# Mutational series of a nanobody against a DUF1476 domain-containing protein

The target was a DUF1476 domain-containing protein from Methylobacteriaceae.

Target sequence: MLRSFEERERAEELLYVIGEERRFLNRRAGAQALADFAIRKLGCDGQTSRAYADVLIDAMVHGATNEALLERVRTDLAANLADFSLEELRAVMLGGSDPALKSRPAFTPRSPVRTFSRL

Starting nanobody (VHH), numbered sequentially along the chain: QVQLVESGGGMVQPGGSLRLSCAASGFDIYLYYMSWVRRAPGKGPEWVSYIVSFSGRTIYADSVKGRFTISRDNAKNTLYLQMNSLKPEDTALYYCARFMSHDDPELTYWGQGTQVTVSS

Modelled complex:
């Protein structure tokens, strides 16, 4: 009886840990795929792709959502006048594939009026 | 650890020039939007200029367009603001800022600022 409860609790804890690790690895693979796609559109080299992936992964580790990662890449591509669609970016992140881009969203960065958030 | 250190501020007469510098460490400025933001006495923050990640395309507030030039030296990891034809209205504390590509205050870093004073 008590051993049965302890065995179930350990099994549930293990399944949770495996699930969290799988979700993290999937998100990391998605971030890498986004970086590879973006750098290809910008015409940069593979070293830059790894550095950009590290930026996205660092944001992810510090709590950025998948939507925040997509917005970062979307904004960088739009600000550099790359031709892409948000649908393609989502597909790249989810599947790790590199679909062709056909659309160019209009985007101008907003003024970053901010308080000192580091305090 | 991310650090931004501004310098080059000072006192100048109207019509004068100054060049501000921002030494960045702990990250590559090439991969981020970098910006100059200023805060005049008794006023809130006002963005001045951006330089976008990668291409380095530049964007200016209307109030400074044609007078100020943002630039970067990626090898020195340093951001610059060349300020020409300075006016008393440009008097402010000038900050160097690193942004994620949108309004996310949790990922925004600022330096301590450098004072620019334009007076006759």
């Amino acid at each position: 009886m008590l051993r049965s409860f302890e065995e179930r609790e350990r099994a549930e804890e293990l399944l949770y840990v495996i699930g969290e690790e799988r979700r993290f690895l999937n998100r990391r693979a998605g971030a890498q795929a986004l970086a590879d796609f973006a750098i290809r559109k910008l015409g940069c080299d593979g070293q830059t792709s790894r550095a950009y992936a590290d930026v996205l992964i660092d944001a992810m580790v510090h709590g950025a959502t998948n939507e925040a990662l997509l917005e970062r890449v979307r904004t960088d591509l739009a600000a550099n006048l790359a031709d892409f669609s948000l649908e393609e970016l989502r597909a790249v992140m989810l599947g790790g594939s590199d679909p062709a881009l056909k659309s160019r969203p209009a985007f101008t960065p907003r003024s970053p009026v901010r308080t000192f958030s580091r305090l | 650890q991310v650090q931004l250190v501004e310098s080059g501020g000072g006192m100048v007469q109207p019509g004068g020039s100054l060049r501000l510098s921002c030494a960045a460490s702990g990250f590559d400025i090439y991969l981020y939007y970098m910006s100059w933001v200023r805060r005049a006495p008794g006023k809130g923050p006002e963005w001045v200029s951006y330089i976008v990640s990668f291409s380095g395309r530049t964007i200016y507030a209307d109030s400074v367009k044609g007078r100020f030039t943002i630039s970067r030296d990626n090898a020195k990891n340093t951001l610059y603001l060349q300020m020409n034809s300075l006016k008393p209205e440009d008097t402010a504390l000038y900050y160097c800022a690193r942004f994620m590509s949108h309004d996310d205050p949790e990922l925004t870093y600022w330096g301590q600022g450098t004072q620019v004073t334009v007076s006759s």

All structures and binding effects reported here were predicted computationally, not measured in the laboratory.

## 1. Y33->F

The Y33->F variant was predicted to bind the target far worse than the starting design. In CDR1, binder Y33 had hydrogen-bonded to the backbone of target T75 and rested against T75, D76 and A79. Phenylalanine lacks the hydroxyl, which may have mattered in this background, but the variant could not be placed reliably on the target. The starting design remained the running best.

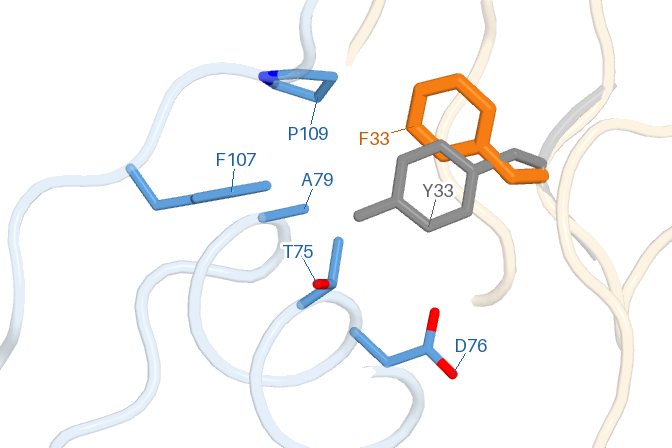
Y33->F overlaid on the earlier pose near target T75, D76 and A79, with the old side chain gray, the new one orange and target residues blue. Throughout, dashed lines are the polar contacts of just the one model drawn; only those that persist from model to model count as bonds in the text.

## 2. M100->F and L107->F

Introducing M100->F and L107->F raised predicted binding substantially. In CDR3, binder M100 had touched only target R72, whereas F100 lay against both A59 and R72 and hydrogen-bonded to R72 through its backbone. Binder F107 reached target A64, where leucine had made no stable contact, while binder Y50 lost contact with target P112. The aromatic rings plausibly covered the small helical alanines more fully, although this variant did not separate their contributions. Both mutations were carried forward.

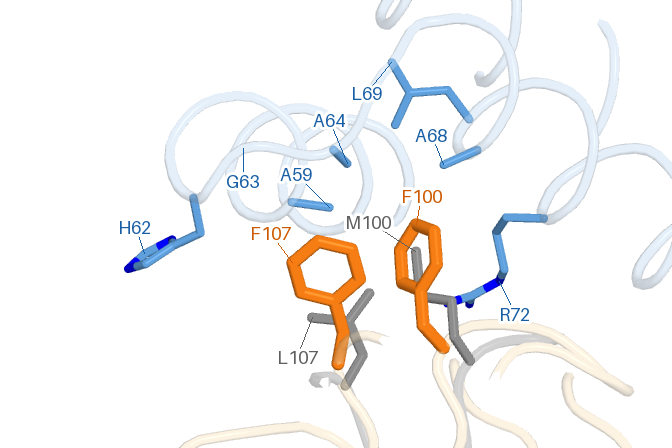
M100->F and L107->F with target A59, H62, A64 and R72.

## 3. R57->Y and S101->N

For R57->Y with S101->N, predicted binding was weakened relative to the running best. In CDR2, binder R57 had hydrogen-bonded to the backbone of target A79 and touched L81, and tyrosine kept neither interaction. In CDR3, N101 gained hydrogen bonds to the target backbone at A68 and R72 but lost serine's contact with E71. Binder Y33 also gained hydrogen bonds while leaving target A79. The added polar contacts apparently did not offset the losses, and the pair was dropped.

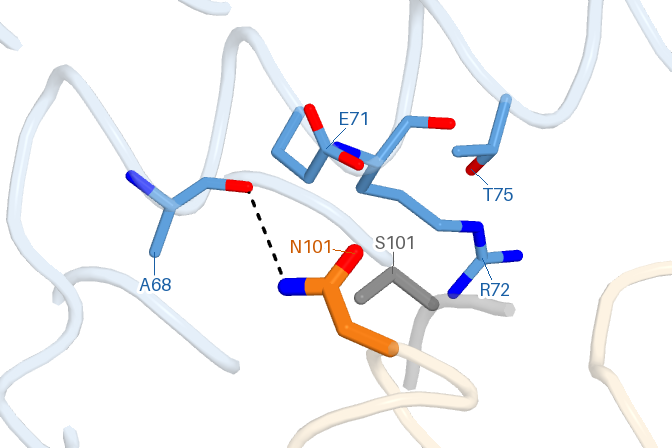
S101->N with target A68, E71, R72 and T75.

## 4. L31->D and V52->Y

The variant carrying L31->D and V52->Y was expected to bind far worse than the running best. Binder L31 in CDR1 had covered target A51 and V55, and V52 in CDR2 had sat against target A79. No dependable binding geometry emerged. A carboxylate on a nonpolar patch is costly to desolvate, and tyrosine may have crowded the space occupied by valine, so either could have been responsible. Neither was kept.

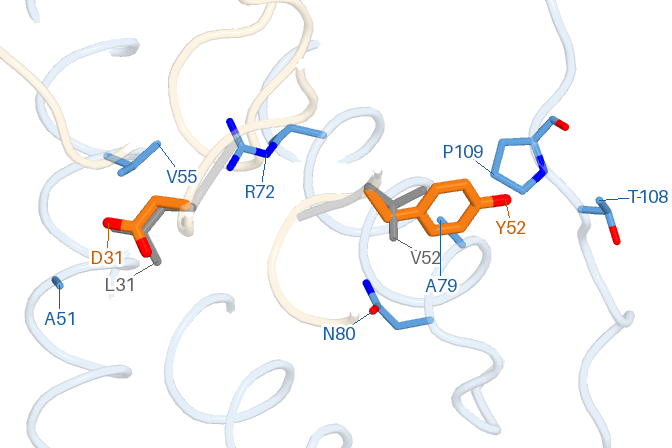
L31->D and V52->Y overlaid on the earlier pose near target A51, V55 and A79.

## 5. S55->Y and F107->L

Introducing S55->Y and F107->L lowered computed binding. Binder S55 in CDR2 had hydrogen-bonded to target N80 through both backbone and side chain. Tyrosine exchanged these bonds for one to the backbone of target L42 and packing against L42 and N80. Binder L107 still touched target A64 and also reached A59. Loss of the N80 bonds or of the ring at binder position 107 could explain the decline, and both mutations were discarded.

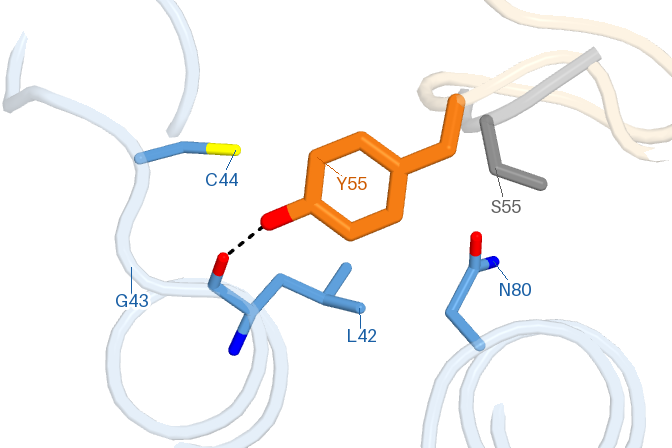
S55->Y with target L42, G43, C44 and N80.

## 6. Y33->F and P105->E

With Y33->F and P105->E, predicted binding improved relative to the running best. Binder F33 stayed against target T75 and A79 but gave up the T75 backbone hydrogen bond and the contacts with D76 and P109. In CDR3, P105 had grazed target T115 and R118, and E105 only grazed T115.

These contacts did not explain the gain. Because Y33->F alone had been strongly unfavorable in variant 1, the difference presumably arose from E105, from the phenylalanines now in CDR3, or from both. The pair was carried forward.

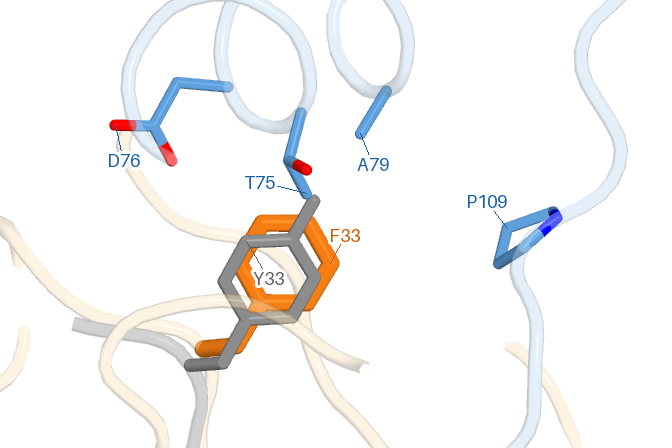
Y33->F with target T75, D76, A79 and P109.

## 7. S101->I and D104->Y

The variant combining S101->I and D104->Y was predicted to bind much more weakly than the running best. Both CDR3 residues had been marginal contacts, S101 with target E71, R72 and T75, and D104 with target A68. The modelled complex was too uncertain to interpret. Larger, more hydrophobic side chains may have crowded the target helix or reshaped the loop. Neither mutation was retained.

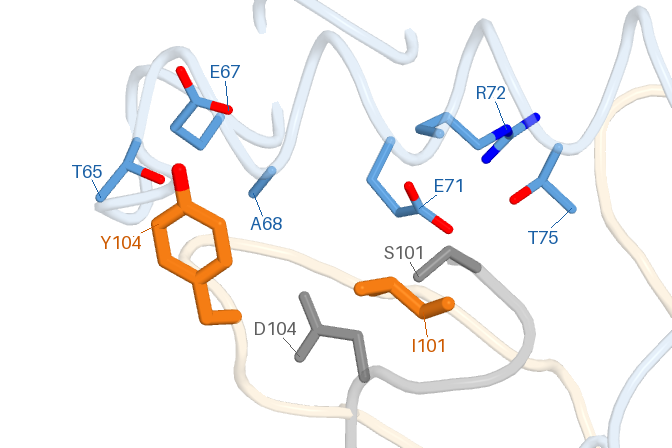
S101->I and D104->Y overlaid on the earlier pose near target A68, E71, R72 and T75.

## 8. L31->Y and D103->Y

Introducing L31->Y and D103->Y sharply lowered predicted binding. Binder L31 had fitted against target A51 and V55 while its backbone hydrogen-bonded to R72, whereas D103 in CDR3 had no persistent target partner. The variant gave no well-defined complex. Tyrosine may have been too large for the leucine site, but an effect of Y103 on the loop could not be excluded. The running best was unchanged.

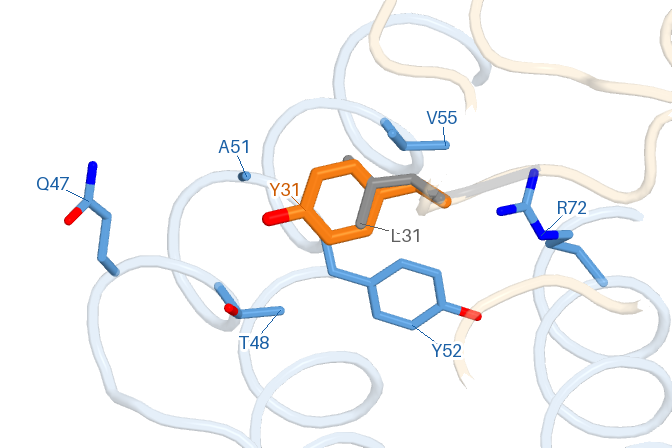
L31->Y overlaid on the earlier pose near target A51, Y52, V55 and R72.

## 9. F54->G and H102->P

For F54->G with H102->P, modelled binding was greatly weakened relative to the running best. Binder F54 in CDR2 had nestled among target I39, L42, C44, Y52 and D76, and H102 in CDR3 had touched the target's own F107. No reliable placement was obtained. Glycine removed a large nonpolar side chain and proline restricts the backbone, so both were plausible causes. The pair was set aside.

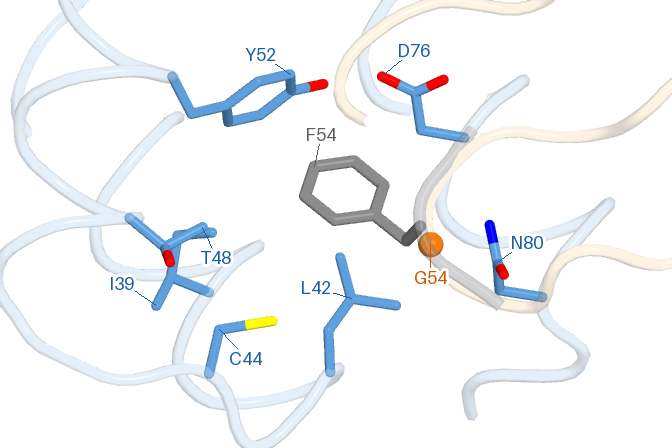
F54->G overlaid on the earlier pose near target I39, L42, C44 and Y52.

## 10. Y50->Q

The Y50->Q variant was predicted to bind far worse than the running best. Binder Y50 in CDR2 had leaned on target P109, whereas glutamine made no lasting target contact. Aromatic rings pair well with proline, and a flexible amide probably offered a poorer surface. The ring may also have supported neighboring binder residues. Y50 was retained.

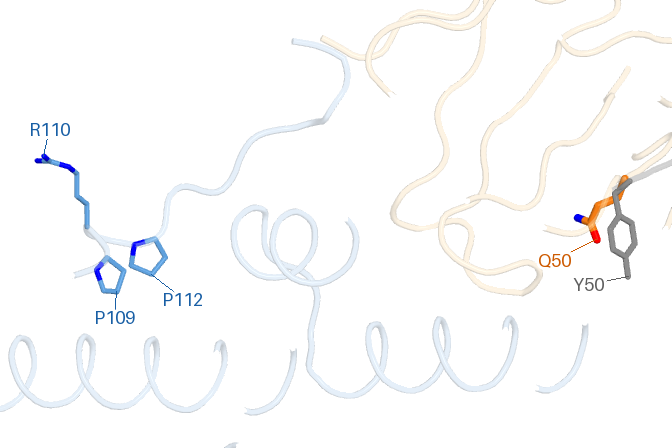
Y50->Q with target P109, R110 and P112.

## 11. Y50->F and S53->G

Introducing Y50->F and S53->G greatly reduced expected binding. Binder Y50 had contacted target P109, while S53 in CDR2 had hydrogen-bonded to target D76 through its side chain and to N80 through its backbone. The new contacts could not be assigned with confidence. Glycine removed the hydroxyl serving D76 and may have loosened the loop, although loss of the tyrosine hydroxyl could also have contributed. Neither mutation was adopted.

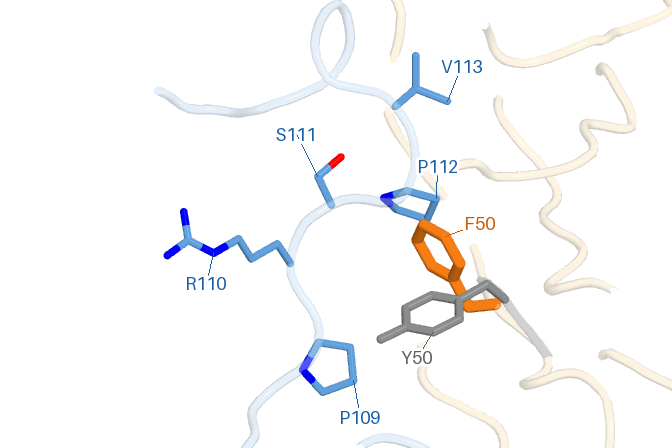
Y50->F overlaid on the earlier pose near target P109, R110 and P112.

## 12. F100->M

With the reversion F100->M, predicted binding fell far below that of the running best. Binder F100 had packed against target A59 and R72, with a backbone hydrogen bond to R72, and methionine left the binding mode unresolved. This single mutation isolated the importance of F100 in this background, suggesting that a rigid, flat ring suited the site better than a flexible thioether. F100 was kept.

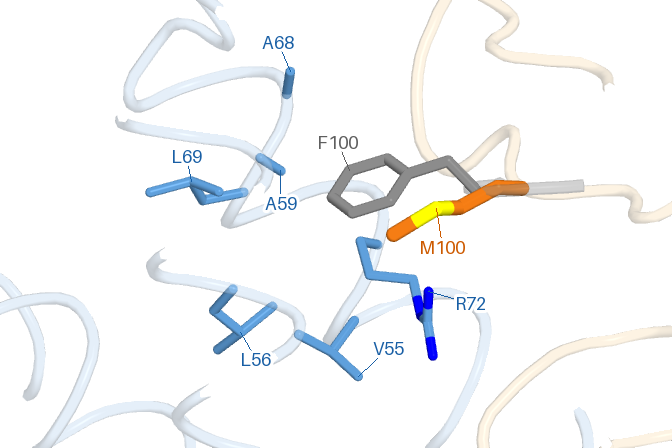
F100->M overlaid on the earlier pose near target V55, A59 and R72.

## 13. L31->R and D104->K

The variant with L31->R and D104->K was computed to bind far worse than the running best. Binder L31 had occupied the nonpolar patch at target A51 and V55, and D104 had only brushed target A68. No trustworthy arrangement was found for the variant. Added positive charge may have been unfavorable on that patch or near target R72, but the two effects were not separated. Both mutations were dropped.

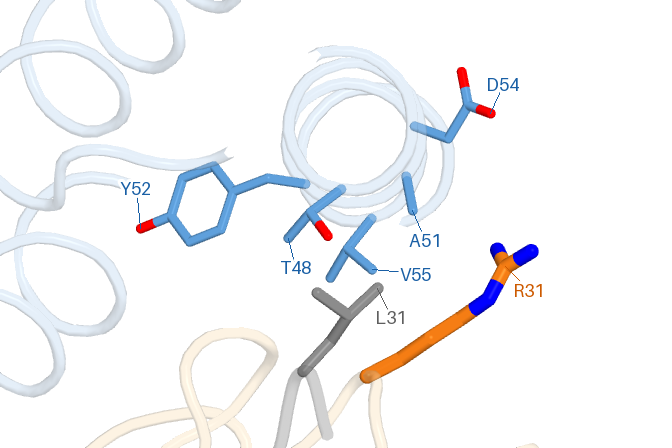
L31->R with target T48, A51, D54 and V55.

## 14. L31->V and F33->H

Introducing L31->V and F33->H lowered predicted binding by a wide margin. Binder V31 kept the backbone hydrogen bond to target R72 but no longer reached A51 or V55. Binder H33 hydrogen-bonded to target D76 in place of packing against T75 and A79. The nanobody also shifted, bringing its Y30 and F54 against target T48. The new interactions apparently did not compensate for lost nonpolar packing in CDR1, and the variant was not carried forward.

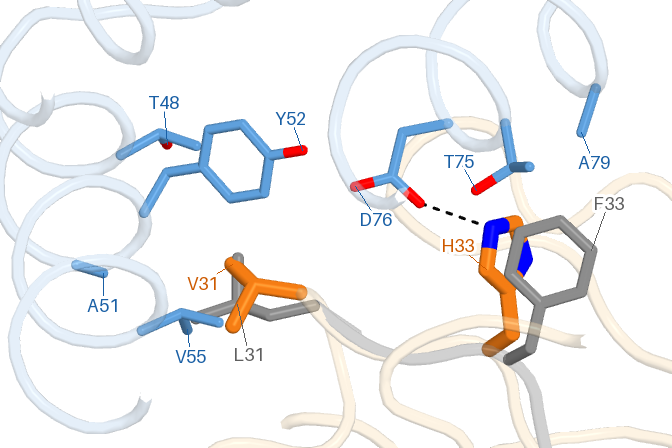
L31->V and F33->H with target A51, V55, T75, D76 and A79.

## 15. L31->I and S55->D

For L31->I with S55->D, predicted binding was much weaker than for the running best. Binder L31 had contacted target A51, V55 and R72, and S55 had hydrogen-bonded to target N80. The variant's interface could not be modelled reliably. Isoleucine preserves hydrophobicity but branches closer to the backbone, while aspartate cannot donate a side-chain hydrogen bond as serine does. Either difference could have disturbed the fit, and neither mutation was kept.

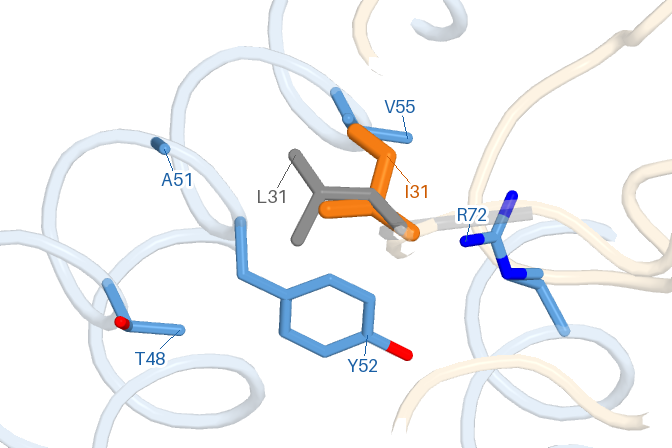
L31->I overlaid on the earlier pose near target A51, V55 and R72.

## 16. F54->G

The F54->G variant was predicted to bind far more weakly than the running best. Without the binder ring that had contacted target I39, L42, C44, Y52 and D76, no convincing complex was obtained. This mutation therefore sufficed for a large loss without the H102->P of variant 9. F54 probably acted as a hydrophobic anchor, though glycine may also have made CDR2 more flexible. F54 was retained.

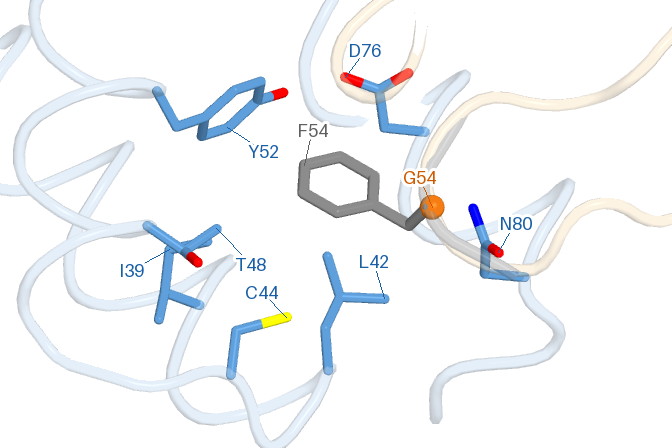
F54->G overlaid on the earlier pose near target I39, L42, Y52 and D76.

## 17. D103->N

Introducing D103->N raised predicted binding. Neither aspartate nor asparagine at this CDR3 position held a consistent contact with the target, but neighboring binder H102 gained packing against target T75. Removing the charge while preserving side-chain size may have let the loop settle differently, an indirect effect that the contacts could not establish. The mutation was carried forward.

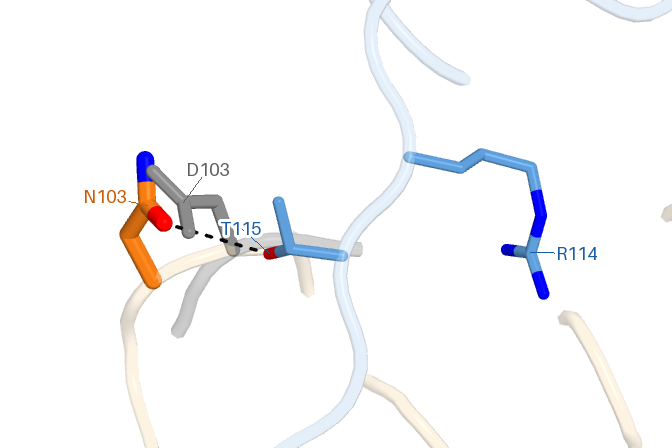
D103->N with target R114 and T115.

## Final design and target preferences

Variant 17 was the best overall and was predicted to bind far better than the starting design, with a confidently modelled interface. It carried Y33->F, M100->F, D103->N, P105->E and L107->F.

Final sequence: QVQLVESGGGMVQPGGSLRLSCAASGFDIYLYFMSWVRRAPGKGPEWVSYIVSFSGRTIYADSVKGRFTISRDNAKNTLYLQMNSLKPEDTALYYCARFFSHNDEEFTYWGQGTQVTVSS

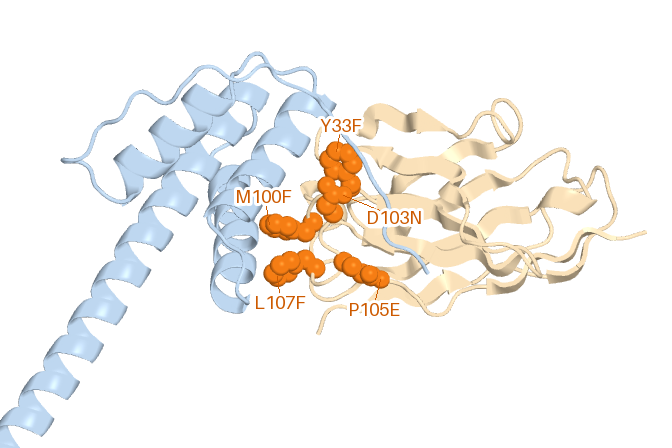
The final complex, with the target pale blue, the binder pale orange and side chains differing from the start as orange spheres.

The predictions favored aromatic anchors on the target's helices, most clearly binder F54 against target I39, L42 and Y52, and binder F100 against target A59 and R72. They also favored tyrosine over glutamine at binder position 50, although its contact with target P109 was absent from the final interface.

Paired mutations gave less direct support for binder L31 on target A51 and V55, binder F107 near target H62 and A64, and small hydrogen-bonding serines at binder positions 53 and 55 facing target D76 and N80. At binder position 33, a six-membered ring against target T75 and A79 appeared suitable, with phenylalanine succeeding only in an altered CDR3 context. Neutral asparagine was preferred to aspartate at binder position 103.

The predictions argued against removing the aromatic anchors and, more tentatively, against replacing L31, adding bulk at binder positions 52, 55, 101 or 104, or trading nonpolar packing for additional hydrogen bonds.